# Fitting a helical minibinder to a PknH-like domain

A tryptophan on a beta strand marks this site on the PknH-like extracellular domain-containing protein of Mycobacteriaceae. Nearby lie a tyrosine, an arginine and a loop rich in serine and glycine. All structures and binding outcomes described here were computed, not measured.

Target: MDTTTAPTDPAGLTLPIDALNRVVQQANPGAAEFDSLDPAETTPRVPDPGPMAVCDSVNTLYFAAGDPATTKYVSQWAGAPQQHSVSQAIAVYDSAATASQKFGQLTAGVPECAKASAGHDIPFTVTPGGIGSDVVRFTQKRKPNPSLSGGSSGYATEYRLTGSAIVGVSSTESAAVVTAVVDKLVDKLG

Starting binder: GLSIEEIRREFKKMAERIKELLEEKDVEKARELLEEILEKMDGQSPEFASQIDYLIYKFDELKKQ

Predicted starting complex, target first:
Amino acid sequence: MDTTTAPTDPAGLTLPIDALNRVVQQANPGAAEFDSLDPAETTPRVPDPGPMAVCDSVNTLYFAAGDPATTKYVSQWAGAPQQHSVSQAIAVYDSAATASQKFGQLTAGVPECAKASAGHDIPFTVTPGGIGSDVVRFTQKRKPNPSLSGGSSGYATEYRLTGSAIVGVSSTESAAVVTAVVDKLVDKLG
Amino acid sequence: GLSIEEIRREFKKMAERIKELLEEKDVEKARELLEEILEKMDGQSPEFASQIDYLIYKFDELKKQ
Repeated sequence: MDTTTAPTDPAGLTLPIDALNRVVQQANPGAAEFDSLDPAETTPRVPDPGPMAVCDSVNTLYFAAGDPATTKYVSQWAGAPQQHSVSQAIAVYDSAATASQKFGQLTAGVPECAKASAGHDIPFTVTPGGIGSDVVRFTQKRKPNPSLSGGSSGYATEYRLTGSAIVGVSSTESAAVVTAVVDKLVDKLG
Repeated sequence: GLSIEEIRREFKKMAERIKELLEEKDVEKARELLEEILEKMDGQSPEFASQIDYLIYKFDELKKQ
């Protein structure tokens, strides 16, 4: 049974750019370096997808942290000139039970989004990579559109449950690189 | 290149213009600007990609009418 405490503020726990580049390049020695880092965001932005609401669970940058009175959140995006990016997000809840319950929504929601994404109305495909009690992995790729010639962005994402927190990393890098970044964030929370 | 703040500002401006064109049902101008935002902004962050996907969804809905 979790004890209720004020959530730890995760601001400052995302990897700074030099540490991020070391982790990424250790996992992929050929990776281009990130050379820019956005200011950290502490309030998630949620798009209004209408019929795409079934896919809220796959959008780590719009990851709803829940009630701000009981949840602390941070996200930070790093980029590079080659349209190369990684986002780091951390949500810390008021208890491990709350974090586990929210994580259960991700383990249920990602497969539902993946199923919906096979239909005609969703402009991207979600492919689950692995789902367990404390990990959710998937990739997301924009579908070809007969009216549009550009835009084939693909992202690998991992969510990880650790204590009272959920970590989310999305990147244009491979799933292995994403996991390496997640592992470092989990260690810092640990 | 552009600073992160300039990139975000340009993205917001283009995305808002696409929304306006879609509301006006100007399918071809919306398509042209969608091509431009995809060429310039896609891959810059997952946040931009998500918002672009939303605009593509709205664009495809309009074309069905």

The binder had 65 residues in three helices. Each trial made replacements in the working design, the best binder so far, and was compared with it.

## Trial 1: L34Y + D42E + Q51R

Binder D42, in helix 2, formed a salt bridge with target R142 and hydrogen bonds with target Q83 and S153. Binder L34 grazed target L148, while Q51 had no steady partner. The variant's predicted association was strongly disfavored, and it was dropped. No reliable pose emerged. The longer glutamate may have overshot aspartate's partners, although either other replacement could have been responsible.

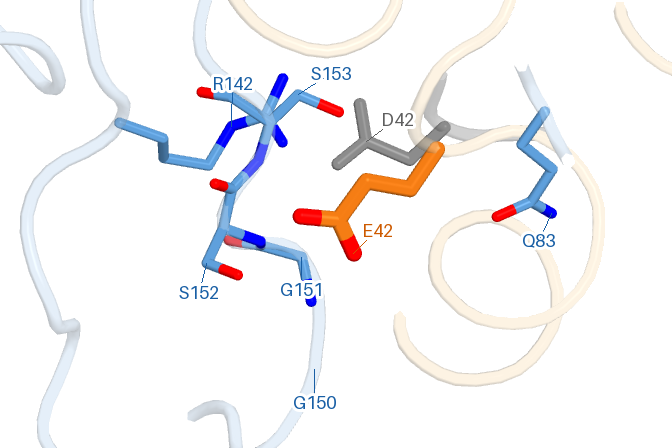
D42E (old side chain gray, new orange) near target Q83, R142 and S153 (blue), with the variant laid onto the earlier pose. Here and below, any dashes link polar atoms that lie close in one sampled model; the text counts only contacts that most of the models share.

## Trial 2: Q44R + S50N + D53N

Binder Q44 lay against target W77. In helix 3, S50 hydrogen-bonded to target N59, and D53 paired with target R142. Together, the replacements were predicted to favor complex formation, and all were carried forward. Binder N50 reached both target N59 and Q140, N53 kept a hydrogen bond to target R142, and R44 made only light contacts. The longer reach of N50 may have helped, but its effect was not isolated.

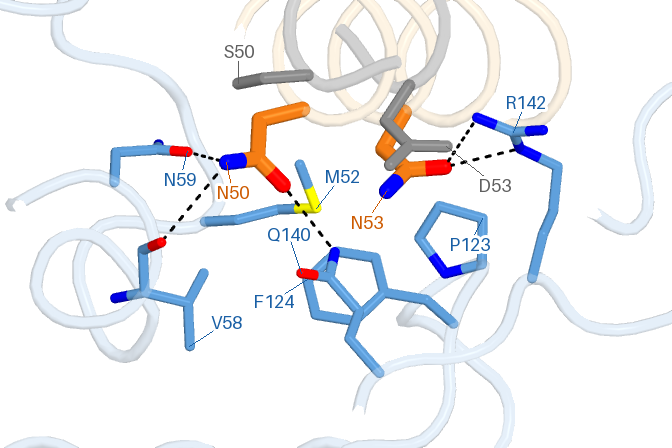
D53N and S50N with target N59, F124, Q140 and R142.

## Trial 3: R8K + N50F

Binder R8, in helix 1, paired with target E41 but sat near the like-charged target R45. Binder N50 bonded to target N59 and Q140. With both replaced, predicted binding was about the same, so the working design stood. Binder K8 paired with target D38, and F50 rested against target N59 and Y62. Aromatic packing may have offset the lost hydrogen bonds.

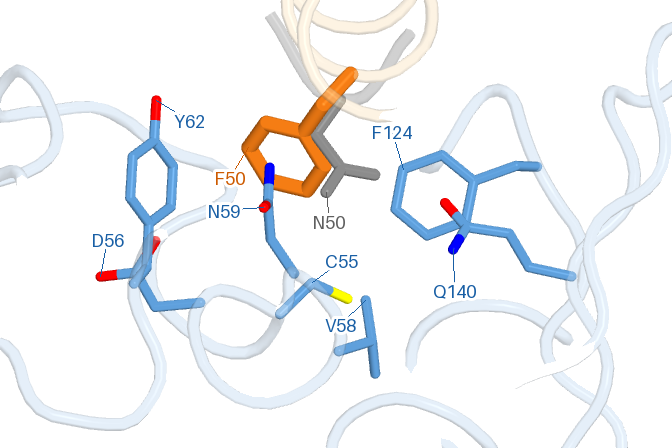
N50F with target N59, Y62 and Q140.

## Trial 4: I4L + E35L + N53R

Binder I4 touched target D38 and W77, E35 hydrogen-bonded to the target loop at S149 and G150, and N53 bonded to target R142. The replacements were expected to weaken the complex greatly and were discarded. The variant could not be placed with confidence. Leucine cannot make glutamate's side-chain hydrogen bonds, and an arginine at 53 would face the target's own arginine, so either was a plausible cause.

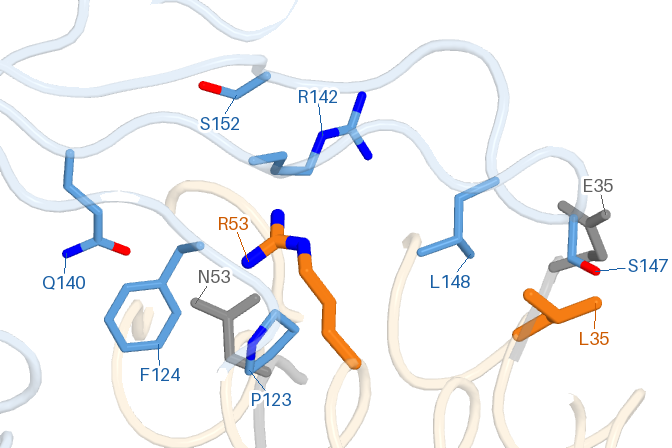
N53R and E35L with target F124, R142 and L148.

## Trial 5: I4L + P46Y

Binder I4 lay on target D38 and W77, while P46, at the start of helix 3, rested on target Y155 and S170. The computed verdict was improved binding, and both replacements were kept. Binder L4 added contacts with target L37 and A78. Binder Y46 retained proline's neighbors and hydrogen-bonded to target Q140 and the V58 backbone. Both probably filled the site more fully, and the result made I4L an unlikely culprit in trial 4.

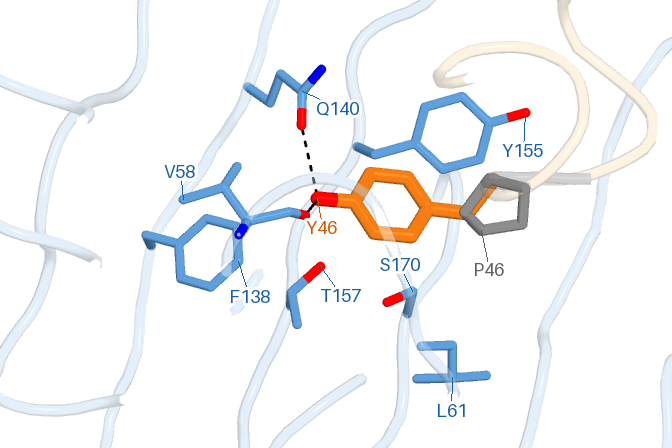
P46Y with target V58, Q140, Y155 and S170.

## Trial 6: D42H + A49I

Binder D42 linked target R142, S153 and Y155, while the small A49 sat against target Y155 with its backbone bonded to R142. In a word, the prediction was worse, and the pair was rejected. The binder shifted: H42 met target Q82 and Q83 and had no salt bridge, and I49 only brushed the surface. Lost charge, added bulk or both may have displaced it.

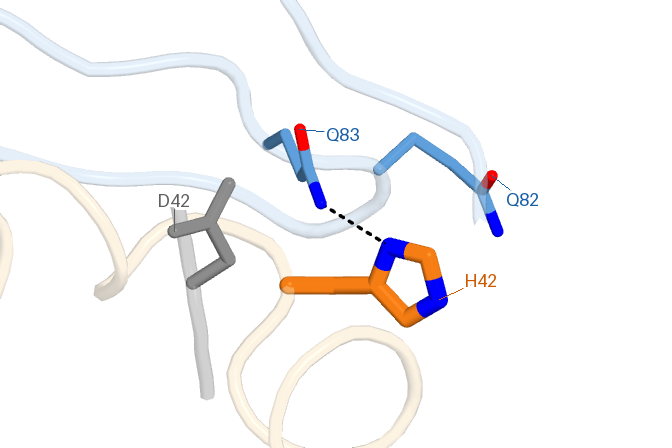
D42H with target Q82 and Q83, the old binder laid onto the new pose.

## Trial 7: L4M + R44K

Binder L4 contacted target L37, D38, W77 and A78, whereas R44 skimmed the region around target P81 and Q83. The variant's predicted association was on par with that of the working design, which was retained. Binder M4 still covered target W77, and K44 bonded to the target P81 backbone. Preserving hydrophobic character at one position and positive charge at the other apparently sufficed.

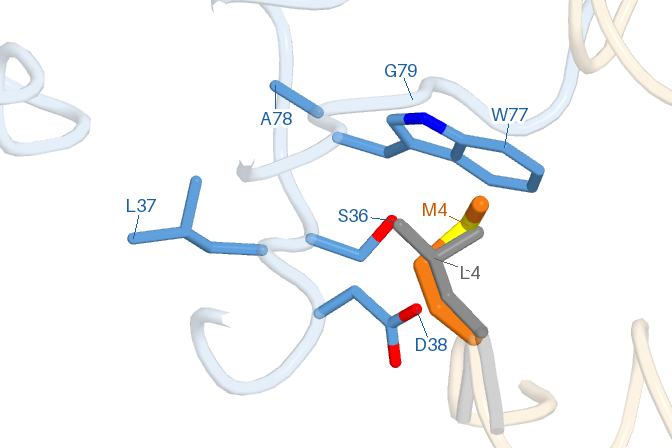
L4M with target S36, L37, D38, W77 and A78.

## Trial 8: K19R + K58R

Binder K19, in helix 1, formed a salt bridge with target D48, and K58, in helix 3, grazed target P51. The replacements seemed to leave modelled complex formation unaffected and were not adopted. Binder R19 had no lasting partner, and R58 remained marginal. The K19 bridge probably contributed little, as is common for exposed ion pairs.

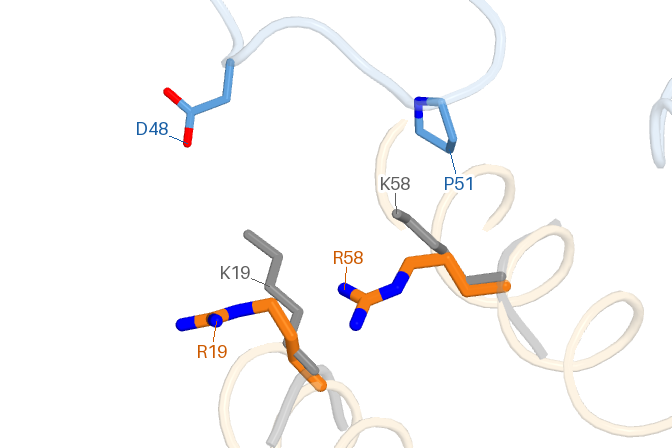
K19R and K58R with target D48 and P51.

## Trial 9: L34M + R44E

Both old residues were in light contact only, binder L34 with target L148 and R44 with the region around target Q83. With these replacements, the binder was predicted to bind less well, and neither was kept. Binder M34 settled against target L148, and the E44 backbone bonded to target W77, but binder G43 lost a backbone bond to target Y155. Charge reversal near the acidic binder D42 may have been unfavorable, though the contacts offered no clear explanation.

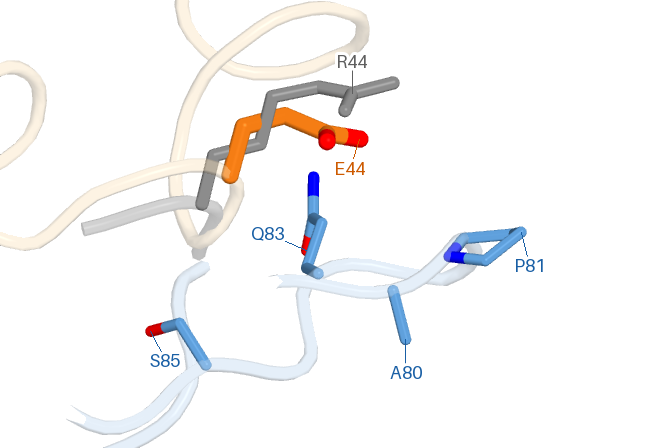
R44E with target A80, P81, Q83 and S85.

## Trial 10: R44L + E47R + I52N

Binder R44 skimmed target Q83 and its neighbors, E47 lay against target Y62, and I52 grazed target R142. This set was expected to weaken the complex severely and was dropped. No dependable pose was found. Arginine at 47 may have repelled the nearby target R45, or asparagine at 52 may have disturbed the binder's own packing.

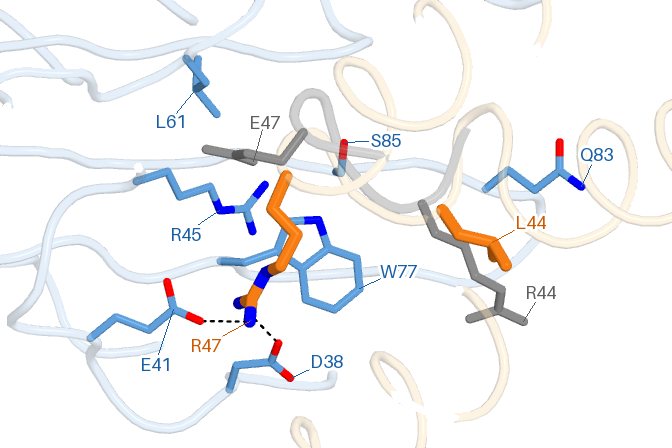
E47R and R44L with target R45, W77, Q83 and S85.

## Trial 11: E5P + Y54K

Binder E5, in helix 1, lay just within reach of target D38, and Y54, in helix 3, covered target G50, P51, M52 and N59. The predicted verdict was stronger binding, and both replacements entered the working design. Binder K54 formed a salt bridge with target D48 while still touching P51 and M52. Binder P5 brushed target D38 and P39. Both changes made the binder less negative near target aspartates, a plausible shared benefit.

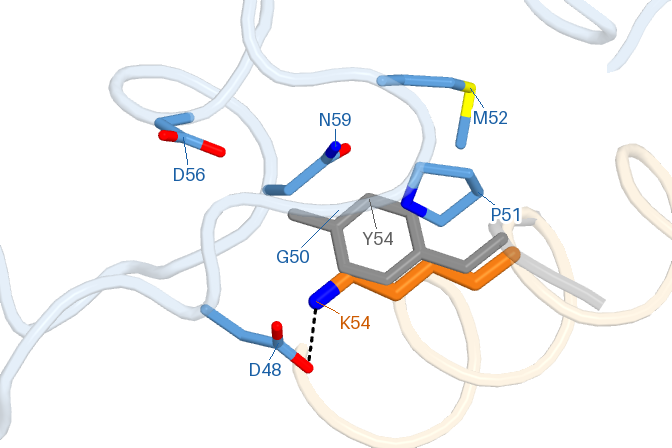
Y54K with target D48, P51 and M52.

## Trial 12: R44E + S45A + Y57W

Binder R44 touched target W77 and Q83, and S45, in the loop before helix 3, touched target W77 and bonded to Y155. Binder Y57 covered target P51, M52, D121 and P123. Summed up, the prediction was much worse, and the variant was rejected. Binder E44 made only faint contacts, and A45 lost the Y155 bond. Binder W57 gained a bond to the target D121 backbone but left P123. Binder R8 and F48 also came off target W77, suggesting a looser fit around the tryptophan.

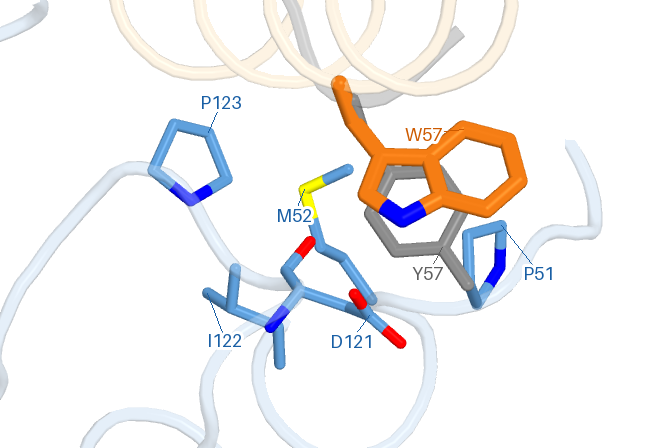
Y57W with target P51, M52, D121 and P123.

## Trial 13: S45D + Y46F + F59Y

Binder S45 contacted target W77 and Y155, Y46 bonded to target V58 and Q140, and F59 rested on target S147. Predicted association was heavily disfavored, so the working design stood. Binder D45 kept serine's contacts, and Y59 added target L148. Binder F46 still packed but, lacking a hydroxyl, made neither hydrogen bond. That loss was a likely contributor, though the new charge beside target W77 may also have mattered.

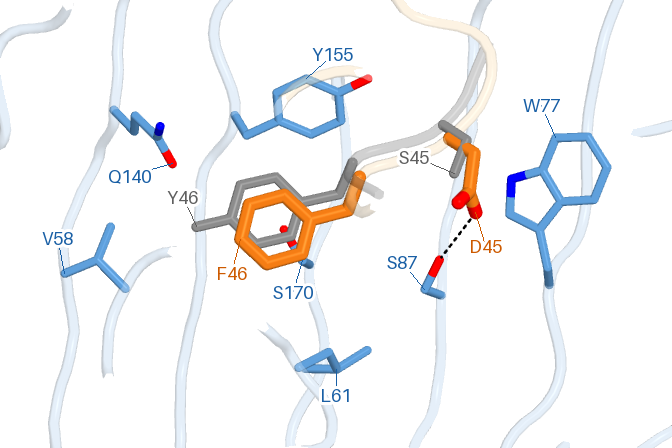
Y46F and S45D with target V58, W77, Q140 and Y155.

## Trial 14: E35Y + F59H

Binder E35 hydrogen-bonded to target S149 and G150, and F59 touched target S147 in the same loop. The pair was predicted to disfavor complex formation sharply and was discarded. As in trial 4, a variant lacking E35 had no trustworthy pose. This suggested that its carboxylate secured the loop, although it was never replaced alone.

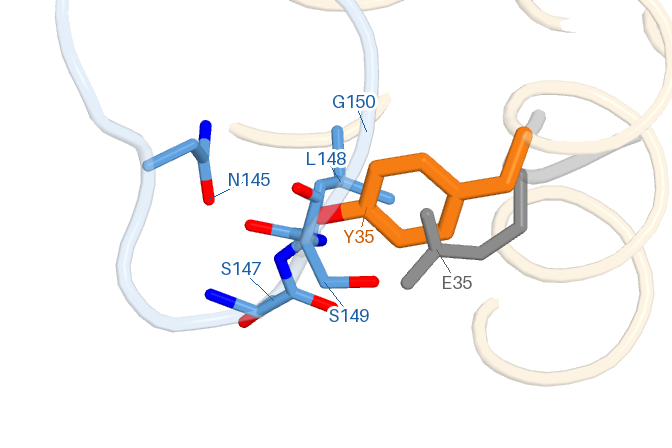
E35Y with target L148, S149 and G150, the variant laid onto the earlier pose.

## Trial 15: K40H + I52K

Binder K40 only grazed target Q83, as I52 did target R142. With both replaced, the binder was predicted to bind far more weakly, and neither change was kept. Binder H40 remained marginal and K52 had no steady partner, yet binder D42 lost its salt bridge to target R142. A lysine near that arginine may have disrupted the pairing. Since I52N also appeared in a poor variant, isoleucine may instead have been supporting the binder's fold.

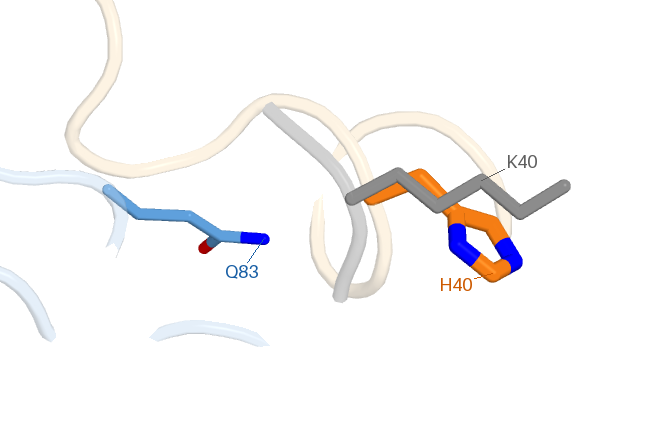
K40H with target Q83.

## What the target wants from a binder

The best design came from trial 11 and carried I4L + E5P + Q44R + P46Y + S50N + D53N + Y54K. It had a confidently modelled interface and was predicted to bind far better than the starting binder.

Final binder: GLSLPEIRREFKKMAERIKELLEEKDVEKARELLEEILEKMDGRSYEFANQINKLIYKFDELKKQ

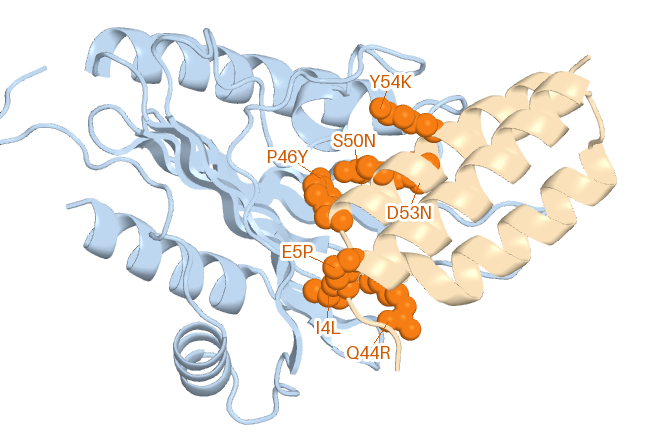
The final complex, with the target pale blue, the binder pale orange and side chains that differ from the start as orange spheres.

Because replacements were always made in groups, preferences at single positions are inferences. The predictions favor a polar core of contacts: binder D42 paired with target R142, N53 hydrogen-bonded to that same arginine, and E35 engaging the target's S149 loop. They favor tyrosine at binder 46, whose ring packs on target Y155 while its hydroxyl can reach target V58 and Q140.

Around this core, they favor leucine or methionine at binder 4 against target W77, lysine at 54 facing target D48, and proline over glutamate at 5. Binder 44 accepts arginine or lysine, and 50 accepts asparagine or phenylalanine. S45, A49, I52 and Y57 are best retained.

The predictions argue against altering the carboxylates at binder 35 and 42, removing the hydroxyl at 46, placing glutamate at 44, or bringing positive charge toward target R142 or R45.